This post follows a minibinder, a small designed protein of 76 residues, as its sequence is changed against one target, an AB hydrolase-1 domain-containing protein from Rhodobacterales.

Target sequence: MGNYRVSALVGDAAGLIARFAPQGRAAAVIGHDWGASVAYALAIRLPELVDRLVILNGVHPAMFQRALARGGAQTEASQYITWLRREGSENLLAADDYAKLFTLFGAGMSLDWLTPERRAAYTEAWGGVAGLRAMVNWYRATPLLVPPVGAELPDEALPHMDPAALRVIMPHLLLWGQRDTAFADEARAGLSEFCDDLRVVDFPDADHWIVHQKPREVAQRIQDFLNLS

Starting binder sequence: MKKKEPLPVNPWQEPFLPITIYLAEVTKEGNKIRIKINKVNSDVDNEEQDQLIIDLLKLIFKVDDDDEVEVEVVKL

Structure prediction before any mutation:
Amino acid sequence: MGNYRVSALVGDAAGLIARFAPQGRAAAVIGHDWGASVAYALAIRLPELVDRLVILNGVHPAMFQRALARGGAQTEASQYITWLRREGSENLLAADDYAKLFTLFGAGMSLDWLTPERRAAYTEAWGGVAGLRAMVNWYRATPLLVPPVGAELPDEALPHMDPAALRVIMPHLLLWGQRDTAFADEARAGLSEFCDDLRVVDFPDADHWIVHQKPREVAQRIQDFLNLS
Amino acid sequence: MKKKEPLPVNPWQEPFLPITIYLAEVTKEGNKIRIKINKVNSDVDNEEQDQLIIDLLKLIFKVDDDDEVEVEVVKL
């Protein structure tokens, strides 16, 4: 079930494009975080459907697994995934009015954008233990190998890294909040090797929640990239 | 009358919410803005997320407060 969840979402995205987009092509696909994984998979596997790719604090899946193989900064930043995968973690996240979840949600990043109204909306949408179980199960189902800190993965455990098979051939904009504690710089190092036309915009004053923190600047960069007059 | 090409699928991921896939079509004709959104894979009411997407689209397409805006969200 988990190994096919990204593929199923890619299928849903492709179907939506085929049914509703003019000429069966999306002018742009925009992805953030786990949505970025879906957006990359769509762009790599079905490039005829995607004219331009925009990613907001998200990683190319091959680059992410490669970074985790080194046991360094990305491995340290990703230990929360191992914690989430443990049985019963969803109960702990829901406990005490979601105290642990808001700690994880912040992860040393700014939550100034999280007004009391937005906080209430998130807690309602999470829906207690049952709702959180669905989200935690997403992490359990993902085929990522997350080693302990300091441990390296052997080469045979890594996916085949043929750049030709993993290329992003359309124009690609990456918007990156540099204070992101979920994704270390090494998770995107060498991304240009997999991209025909990569443009990167770094935001030194933003972290993972860049759309909440810099909505006007993000929109302006996307507008420029799409050549909207 | 000019049309802008529809905005594509936006698999936006809010913190610890289900992944919802949006296909947005934005047309701007003078001061009249039409935003039509088709969304799938939404098992939970995501009005906050829907509004975030709408607000981002308004910024990307330079929608002013004086513009006449029509928004339609269709859950598939």

Everything here, structures and binding outcomes alike, is a computed prediction; nothing has been measured in a lab.

The site is mostly greasy, with charged residues around it. In the starting model, the binder's Phe16, on a loop, fills a pocket lined by the target's Leu84, Leu93, Leu101, Trp126, Met135, Val136 and Tyr139. Next to it, the binder's Ile19 sits against the target's Leu9, Trp34 and Trp138. The binder's strands cover the target helix containing Leu9, Asp12, Leu16 and Phe20, while its helix lies along the target's 211 to 222 stretch, and the binder's Glu48 forms a salt bridge with the target's Arg118. Each mutant below is compared with the template, meaning the best design so far.

The first mutant combines Leu7 to Phe with Pro11 to Leu, near the start of the binder. The predicted affinity class is improved, and both changes enter the template. Neither original residue has a steady contact with the target. Phe7 now rests on the target's Ala21 and Pro22 and pairs backbone to backbone with Ala27; Leu11 pairs the same way with Ile30 and His32 and covers Gly35, Val38 and Ala39. Proline has no backbone N-H to offer, so its removal may help the pairing, but the two changes were not tested apart.

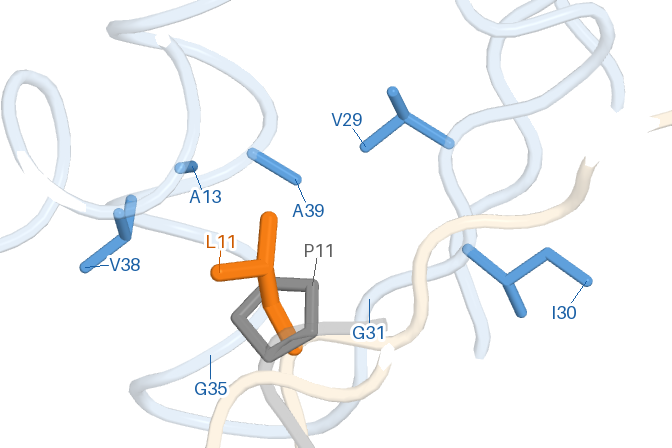
Pro11 to Leu in the binder, with the old side chain in gray, the new one in orange and the target's Ala13, Val29, Ile30, Gly31, Gly35, Val38 and Ala39 in blue. The close-ups each come from a single predicted structure, whose polar contacts are dashed; the text goes by what most predictions agree on, which may be fewer bonds.

Next comes Val9 to Pro, on the same binder strand. Owing to this change, the complex is predicted to weaken, so Val9 stays. Val9 touches the target's Ile17 and shares backbone hydrogen bonds with Ala28 and Ile30. Pro9 has no steady contact at all, and the whole pose shifts. The likely reason is that proline cannot supply the backbone N-H a paired strand relies on.

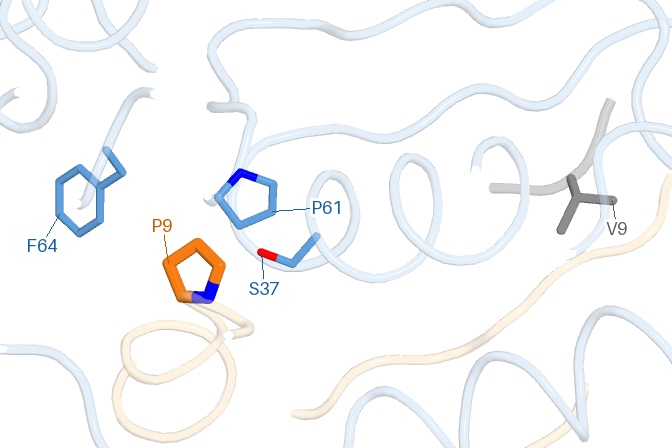
Val9 to Pro, with the old binder laid onto the new pose and the target's Ser37, Pro61 and Phe64 drawn.

Another mutant pairs Phe16 to Tyr, in the central pocket, with Ser42 to Gly, on a loop. Under these changes, predicted affinity holds steady, and the template is unchanged. Tyr16 keeps Leu101 and Met135 of the target, adds Leu104 and Phe105, and gains a backbone hydrogen bond to Trp126, but gives up Leu84, Leu93, Val136 and Tyr139. Residue 42 has no steady contact in either form. The gains and losses around the ring may roughly cancel.

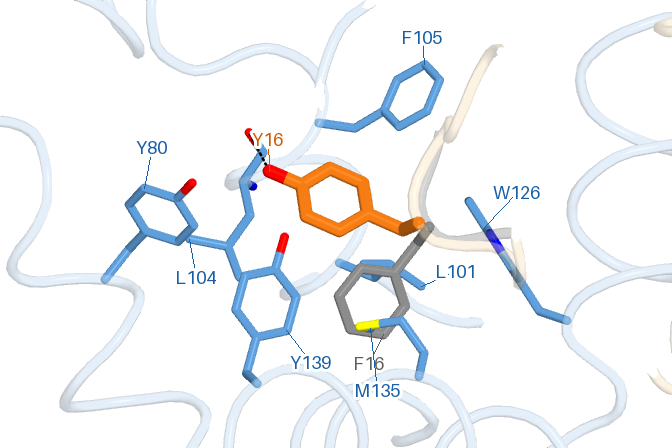
Phe16 to Tyr in the binder, with the target's Tyr80, Leu101, Leu104, Phe105, Trp126, Met135 and Tyr139.

Ile19 to Pro changes the loop just after the pocket. In this mutant, target binding is predicted to be preserved, and Ile19 remains in the template. Proline meets the same four target residues as isoleucine did: Leu9, Trp34, Gly35 and Trp138. Both side chains are nonpolar, which probably explains why the swap is tolerated.

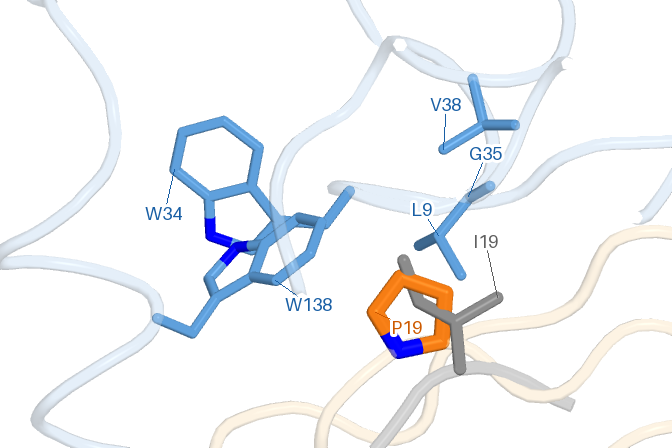
Ile19 to Pro in the binder, beside the target's Leu9, Trp34, Gly35, Val38 and Trp138.

Three changes come together next: Leu17 to Phe on the loop, Leu23 to Val on a strand, and Leu76 to Thr at the very end of the chain. Our model estimates that they do not change binding, and none is kept. Phe17 holds the same target residues as Leu17, namely Tyr122, Ala125 and Trp126. Val23 keeps Leu16 but loses Phe20, and Thr76 also leaves Phe20, making only slight contact with Leu16 and Arg19. The smaller side chains reach less of the target, though any individual effects are hidden in the combination.

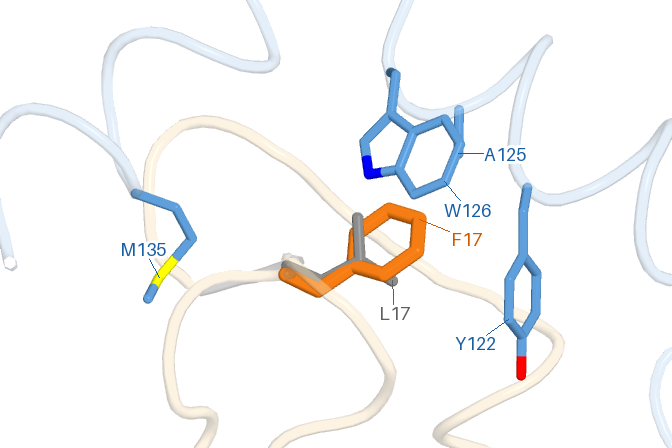
Leu17 to Phe in the binder, near the target's Tyr122, Ala125, Trp126 and Met135.

Val40 to Lys places a charge on a binder strand facing the target's first helix. It would seem that this change leaves predicted affinity where it was, so Val40 stays. Valine touches the target's Leu16; lysine leaves it and forms a salt bridge with Asp12 instead. The opposite charges suit each other, and that gain may simply offset the lost greasy contact.

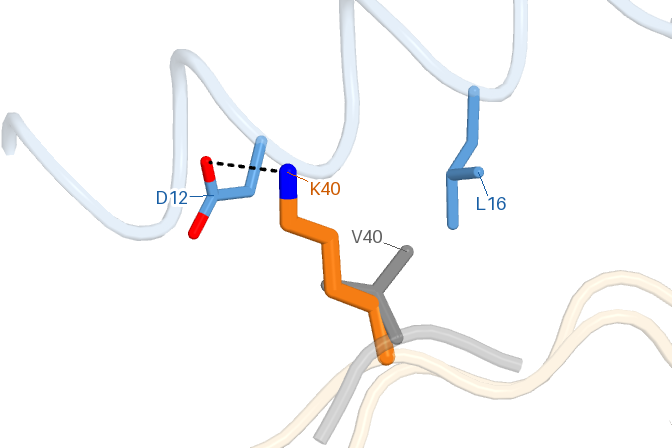
Val40 to Lys in the binder, with the target's Asp12 and Leu16.

The following mutant carries Phe7 to Val, on the early loop, and Phe61 to Ile, at the end of the helix. The predicted affinity class is unaltered, and both phenylalanines stay. Val7 loses the hold on the target's Ala21 and Pro22 and the steady backbone bond to Ala27, while Ile61 no longer reaches Leu228. Elsewhere, the binder's Pro8 picks up Ile30, Val9 picks up Ala26 and Glu25 picks up Phe20. These new contacts may compensate for the smaller side chains.

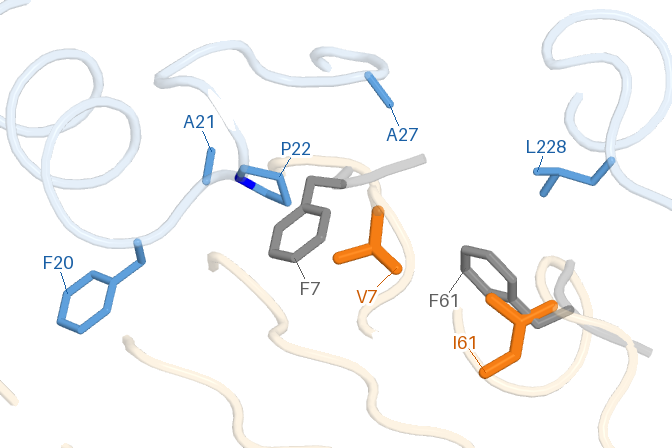
Phe7 to Val and Phe61 to Ile in the binder, with the target's Phe20, Ala21, Pro22, Ala27 and Leu228.

Glu5 to Gln and Leu76 to Gln alter the two ends of the binder. Owing to these changes, the complex is predicted to stay intact as before, and the template keeps Glu5 and Leu76. Gln5 gains no more than a light touch on the target's Leu228. Gln76 stays on Phe20, as leucine did, and adds a hydrogen bond to Arg19. That bond lies at the edge of the interface, where water may compete for it.

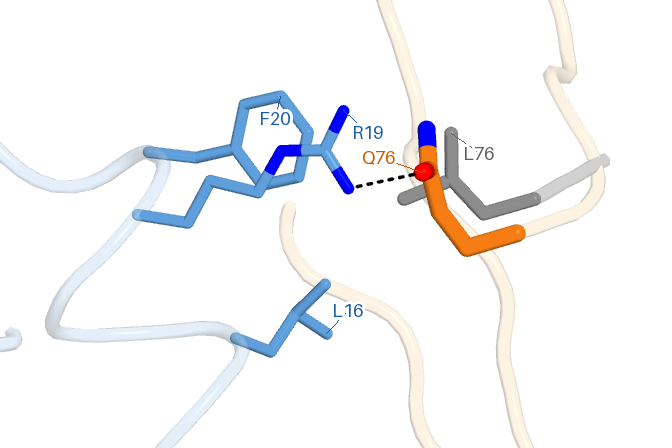
Leu76 to Gln in the binder, with the target's Leu16, Arg19 and Phe20.

Asn10 to Ile is a single change on the first binder strand. Under it, predicted affinity for the target goes up, and Ile10 joins the template. Asparagine only grazes the target's Ile30, whereas isoleucine settles firmly against it. A nonpolar side chain is a natural partner for another isoleucine, which probably accounts for the gain. Nearby, the binder's Phe7 also reaches Phe20 and Val9 reaches Ala26.

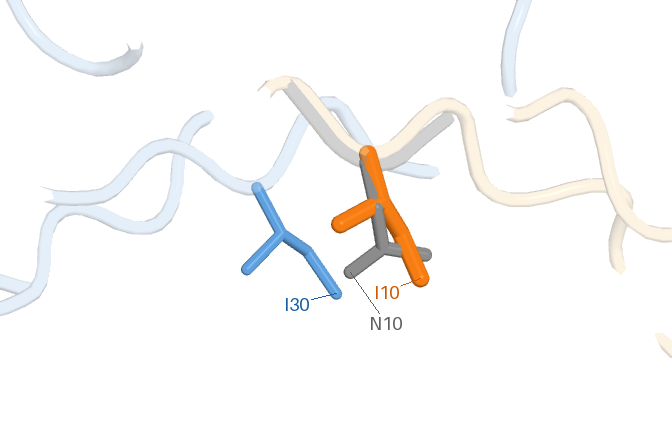
Asn10 to Ile in the binder, against the target's Ile30.

Ile19 to His returns to the loop beside the pocket, together with Asn38 to Met on a strand. In this mutant, target binding is predicted to be diminished, and neither change is kept. His19 holds Leu9 and Trp138 of the target but lets go of Trp34 and Gly35, while Met38 stays on Phe20 as asparagine did. The binder's Gln13 also loses its hydrogen bonds to His32 and Trp34, and Trp12 leaves Leu56. The more polar histidine may suit this greasy spot poorly, though Met38 cannot be ruled out as a contributor.

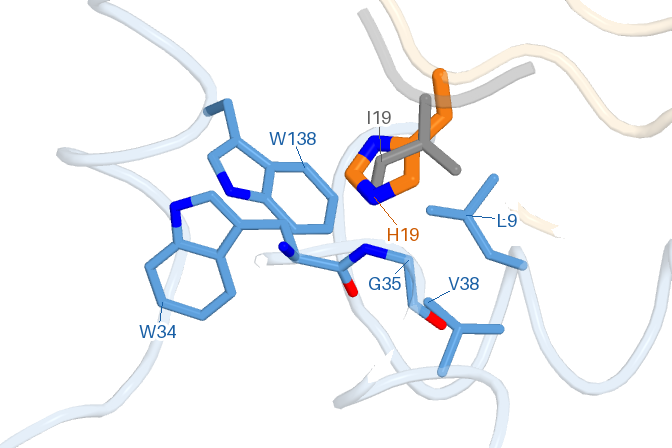
Ile19 to His in the binder, with the target's Leu9, Trp34, Gly35, Val38 and Trp138.

Phe7 to Tyr adds a hydroxyl group to the ring on the early loop. Our model estimates that this does not change binding, and Phe7 stays. Tyrosine keeps every contact of phenylalanine: the target's Phe20, Ala21 and Pro22, plus the backbone pairing with Ala27. The hydroxyl finds no hydrogen bond of its own on the target, which fits the flat result.

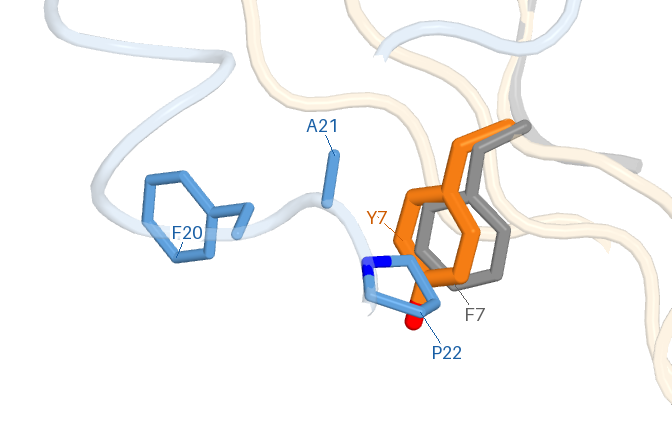
Phe7 to Tyr in the binder, with the target's Phe20, Ala21 and Pro22.

Trp12 to Tyr on the first strand, Ser42 to Tyr and Asn46 to Phe on loops form another triple mutant. It would seem that these changes leave predicted affinity higher, and all three enter the template. Tyr12 keeps the target's His32 and Val211 but gives up Leu56. Tyr42 meets Leu9 and forms a hydrogen bond with Asp12, where serine had no steady contact. Phe46 extends asparagine's hold on Ala125 to Ala121 and Tyr122. The larger rings at 42 and 46 cover more of the target, but the gain belongs to the set, not to any one member.

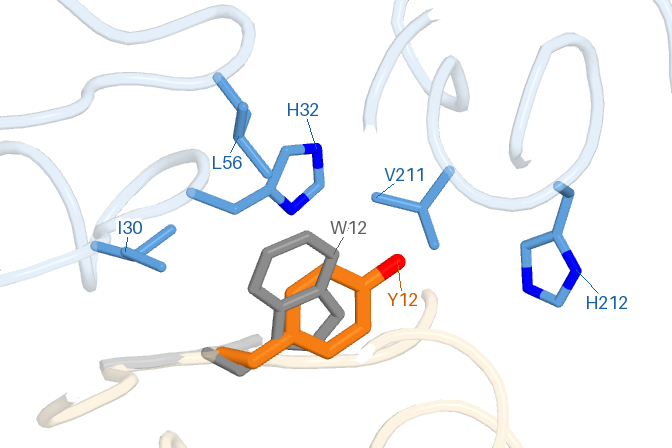
Trp12 to Tyr in the binder, with the target's Ile30, His32, Leu56, Val211 and His212.

Leu56 to Ile is a subtle change on the binder's helix. The predicted affinity class is unaltered, and Leu56 stays. Leucine lies lightly against the target's Val211, Pro215, Val218 and Ala219; isoleucine sits more firmly on Val211 and Pro215. The two side chains are equal in size and equally nonpolar, so a small effect is plausible.

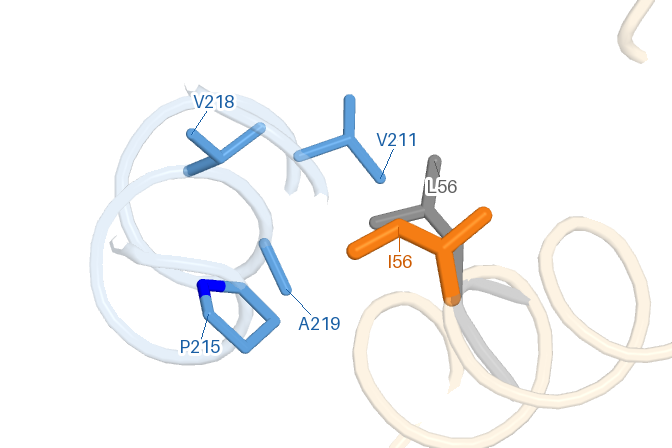
Leu56 to Ile in the binder, beside the target's Val211, Pro215, Val218 and Ala219.

Ile19 to Glu puts a negative charge on the loop beside the pocket. Owing to this change, the complex is predicted to weaken, and Ile19 is retained. Glutamate leaves the target's Trp34 and Gly35 for Leu9 and Trp138, and the binder's Gln13 loses its contact with Asp33 and its hydrogen bond to the backbone of Trp34. A charge among such nonpolar neighbors, with no opposite charge in contact, is the probable cost.

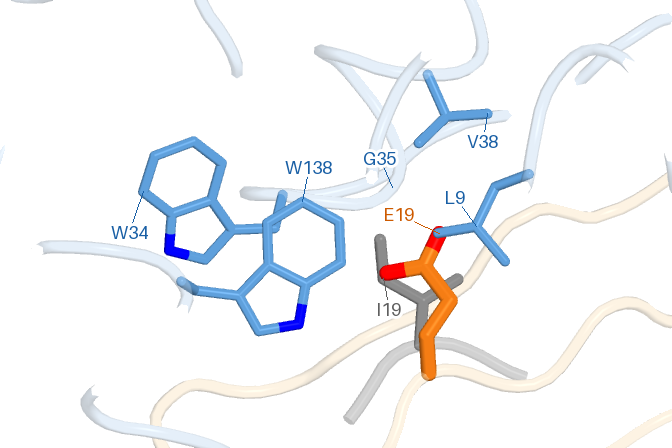
Ile19 to Glu in the binder, with the target's Leu9, Trp34, Gly35, Val38 and Trp138.

Tyr42 to Lys tests one of the recently added loop residues. Under this change, predicted affinity holds steady, and Tyr42 stays. Lysine gives up the target's Leu9 and the hydrogen bond to Asp12, resting on Asn3 and Tyr4 instead. Meanwhile, the binder's Leu11 gains Ala39, and Ile19 gains Leu9 and Trp138. Those gains may balance the loss.

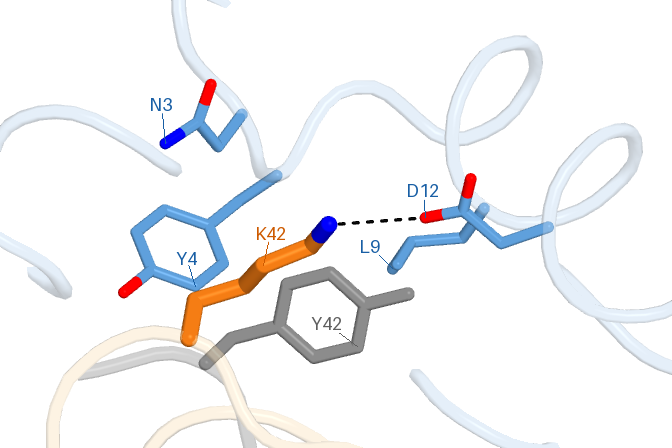
Tyr42 to Lys in the binder, with the target's Asn3, Tyr4, Leu9 and Asp12.

Gln13 to Ile affects the loop between the first strand and the pocket. In this mutant, target binding is predicted to be diminished, and Gln13 stays. Glutamine touches Asp33 and Trp34 of the target, and its side chain hydrogen-bonds to the backbone of Trp34. Isoleucine still covers Trp34 and adds Gly35 but cannot make that bond. Losing it is the likeliest reason, although neighboring loop contacts move too.

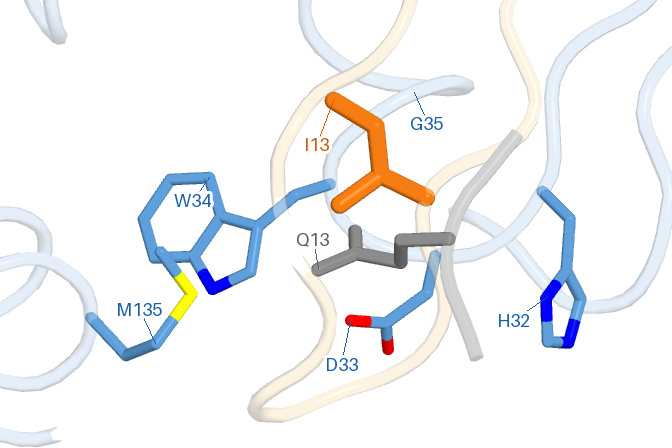
Gln13 to Ile in the binder, with the target's His32, Asp33, Trp34, Gly35 and Met135.

That leaves the template from the triple mutant as the best design overall. It carries Phe7, Ile10, Leu11, Tyr12, Tyr42 and Phe46, and its predicted binding is far better than that of the starting design.

Final binder sequence: MKKKEPFPVILYQEPFLPITIYLAEVTKEGNKIRIKINKVNYDVDFEEQDQLIIDLLKLIFKVDDDDEVEVEVVKL

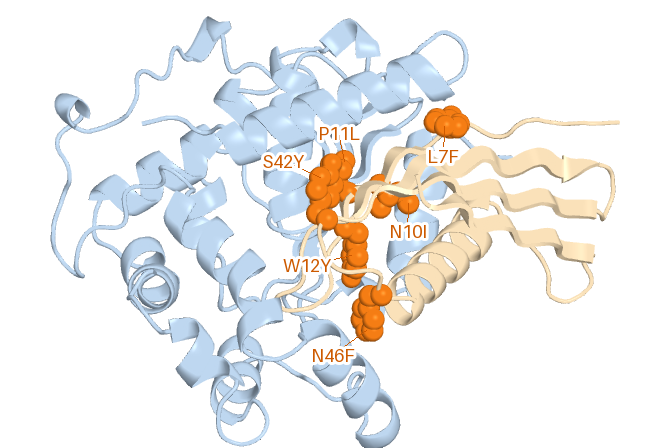
The whole final complex, with the target in pale blue, the binder in pale orange and the side chains that differ from the start as orange spheres.

What does this target want from a binder? The predictions favor a first strand that can pair with the target's backbone from Ala28 to His32. Proline at position 9 is to be avoided, while a nonpolar residue at position 10 is favored, with isoleucine beating asparagine on its own. Leucine at 11 looks better than proline, though that evidence is shared with Phe7. Position 7 itself is forgiving: tyrosine matches phenylalanine, and so does valine in a paired test.

The loop that follows is more demanding. Position 13 favors glutamine, which can hydrogen-bond to the backbone of Trp34, over isoleucine. Position 19 favors a nonpolar side chain: isoleucine and proline do equally well, glutamate does worse, and histidine does worse in company with another change. In the pocket, an aromatic ring at 16 serves, as either phenylalanine or tyrosine.

Around the edges there is more freedom. Position 40 accepts valine or a lysine that pairs with Asp12, and position 56 accepts leucine or isoleucine. Aromatic residues at 42 and 46 came in with a winning set, but lysine does as well at 42, so that tyrosine is not essential, and Phe46 has not been tested alone. The safest lesson is to keep the strand free to pair, keep charge away from position 19, and preserve the polar anchor at 13.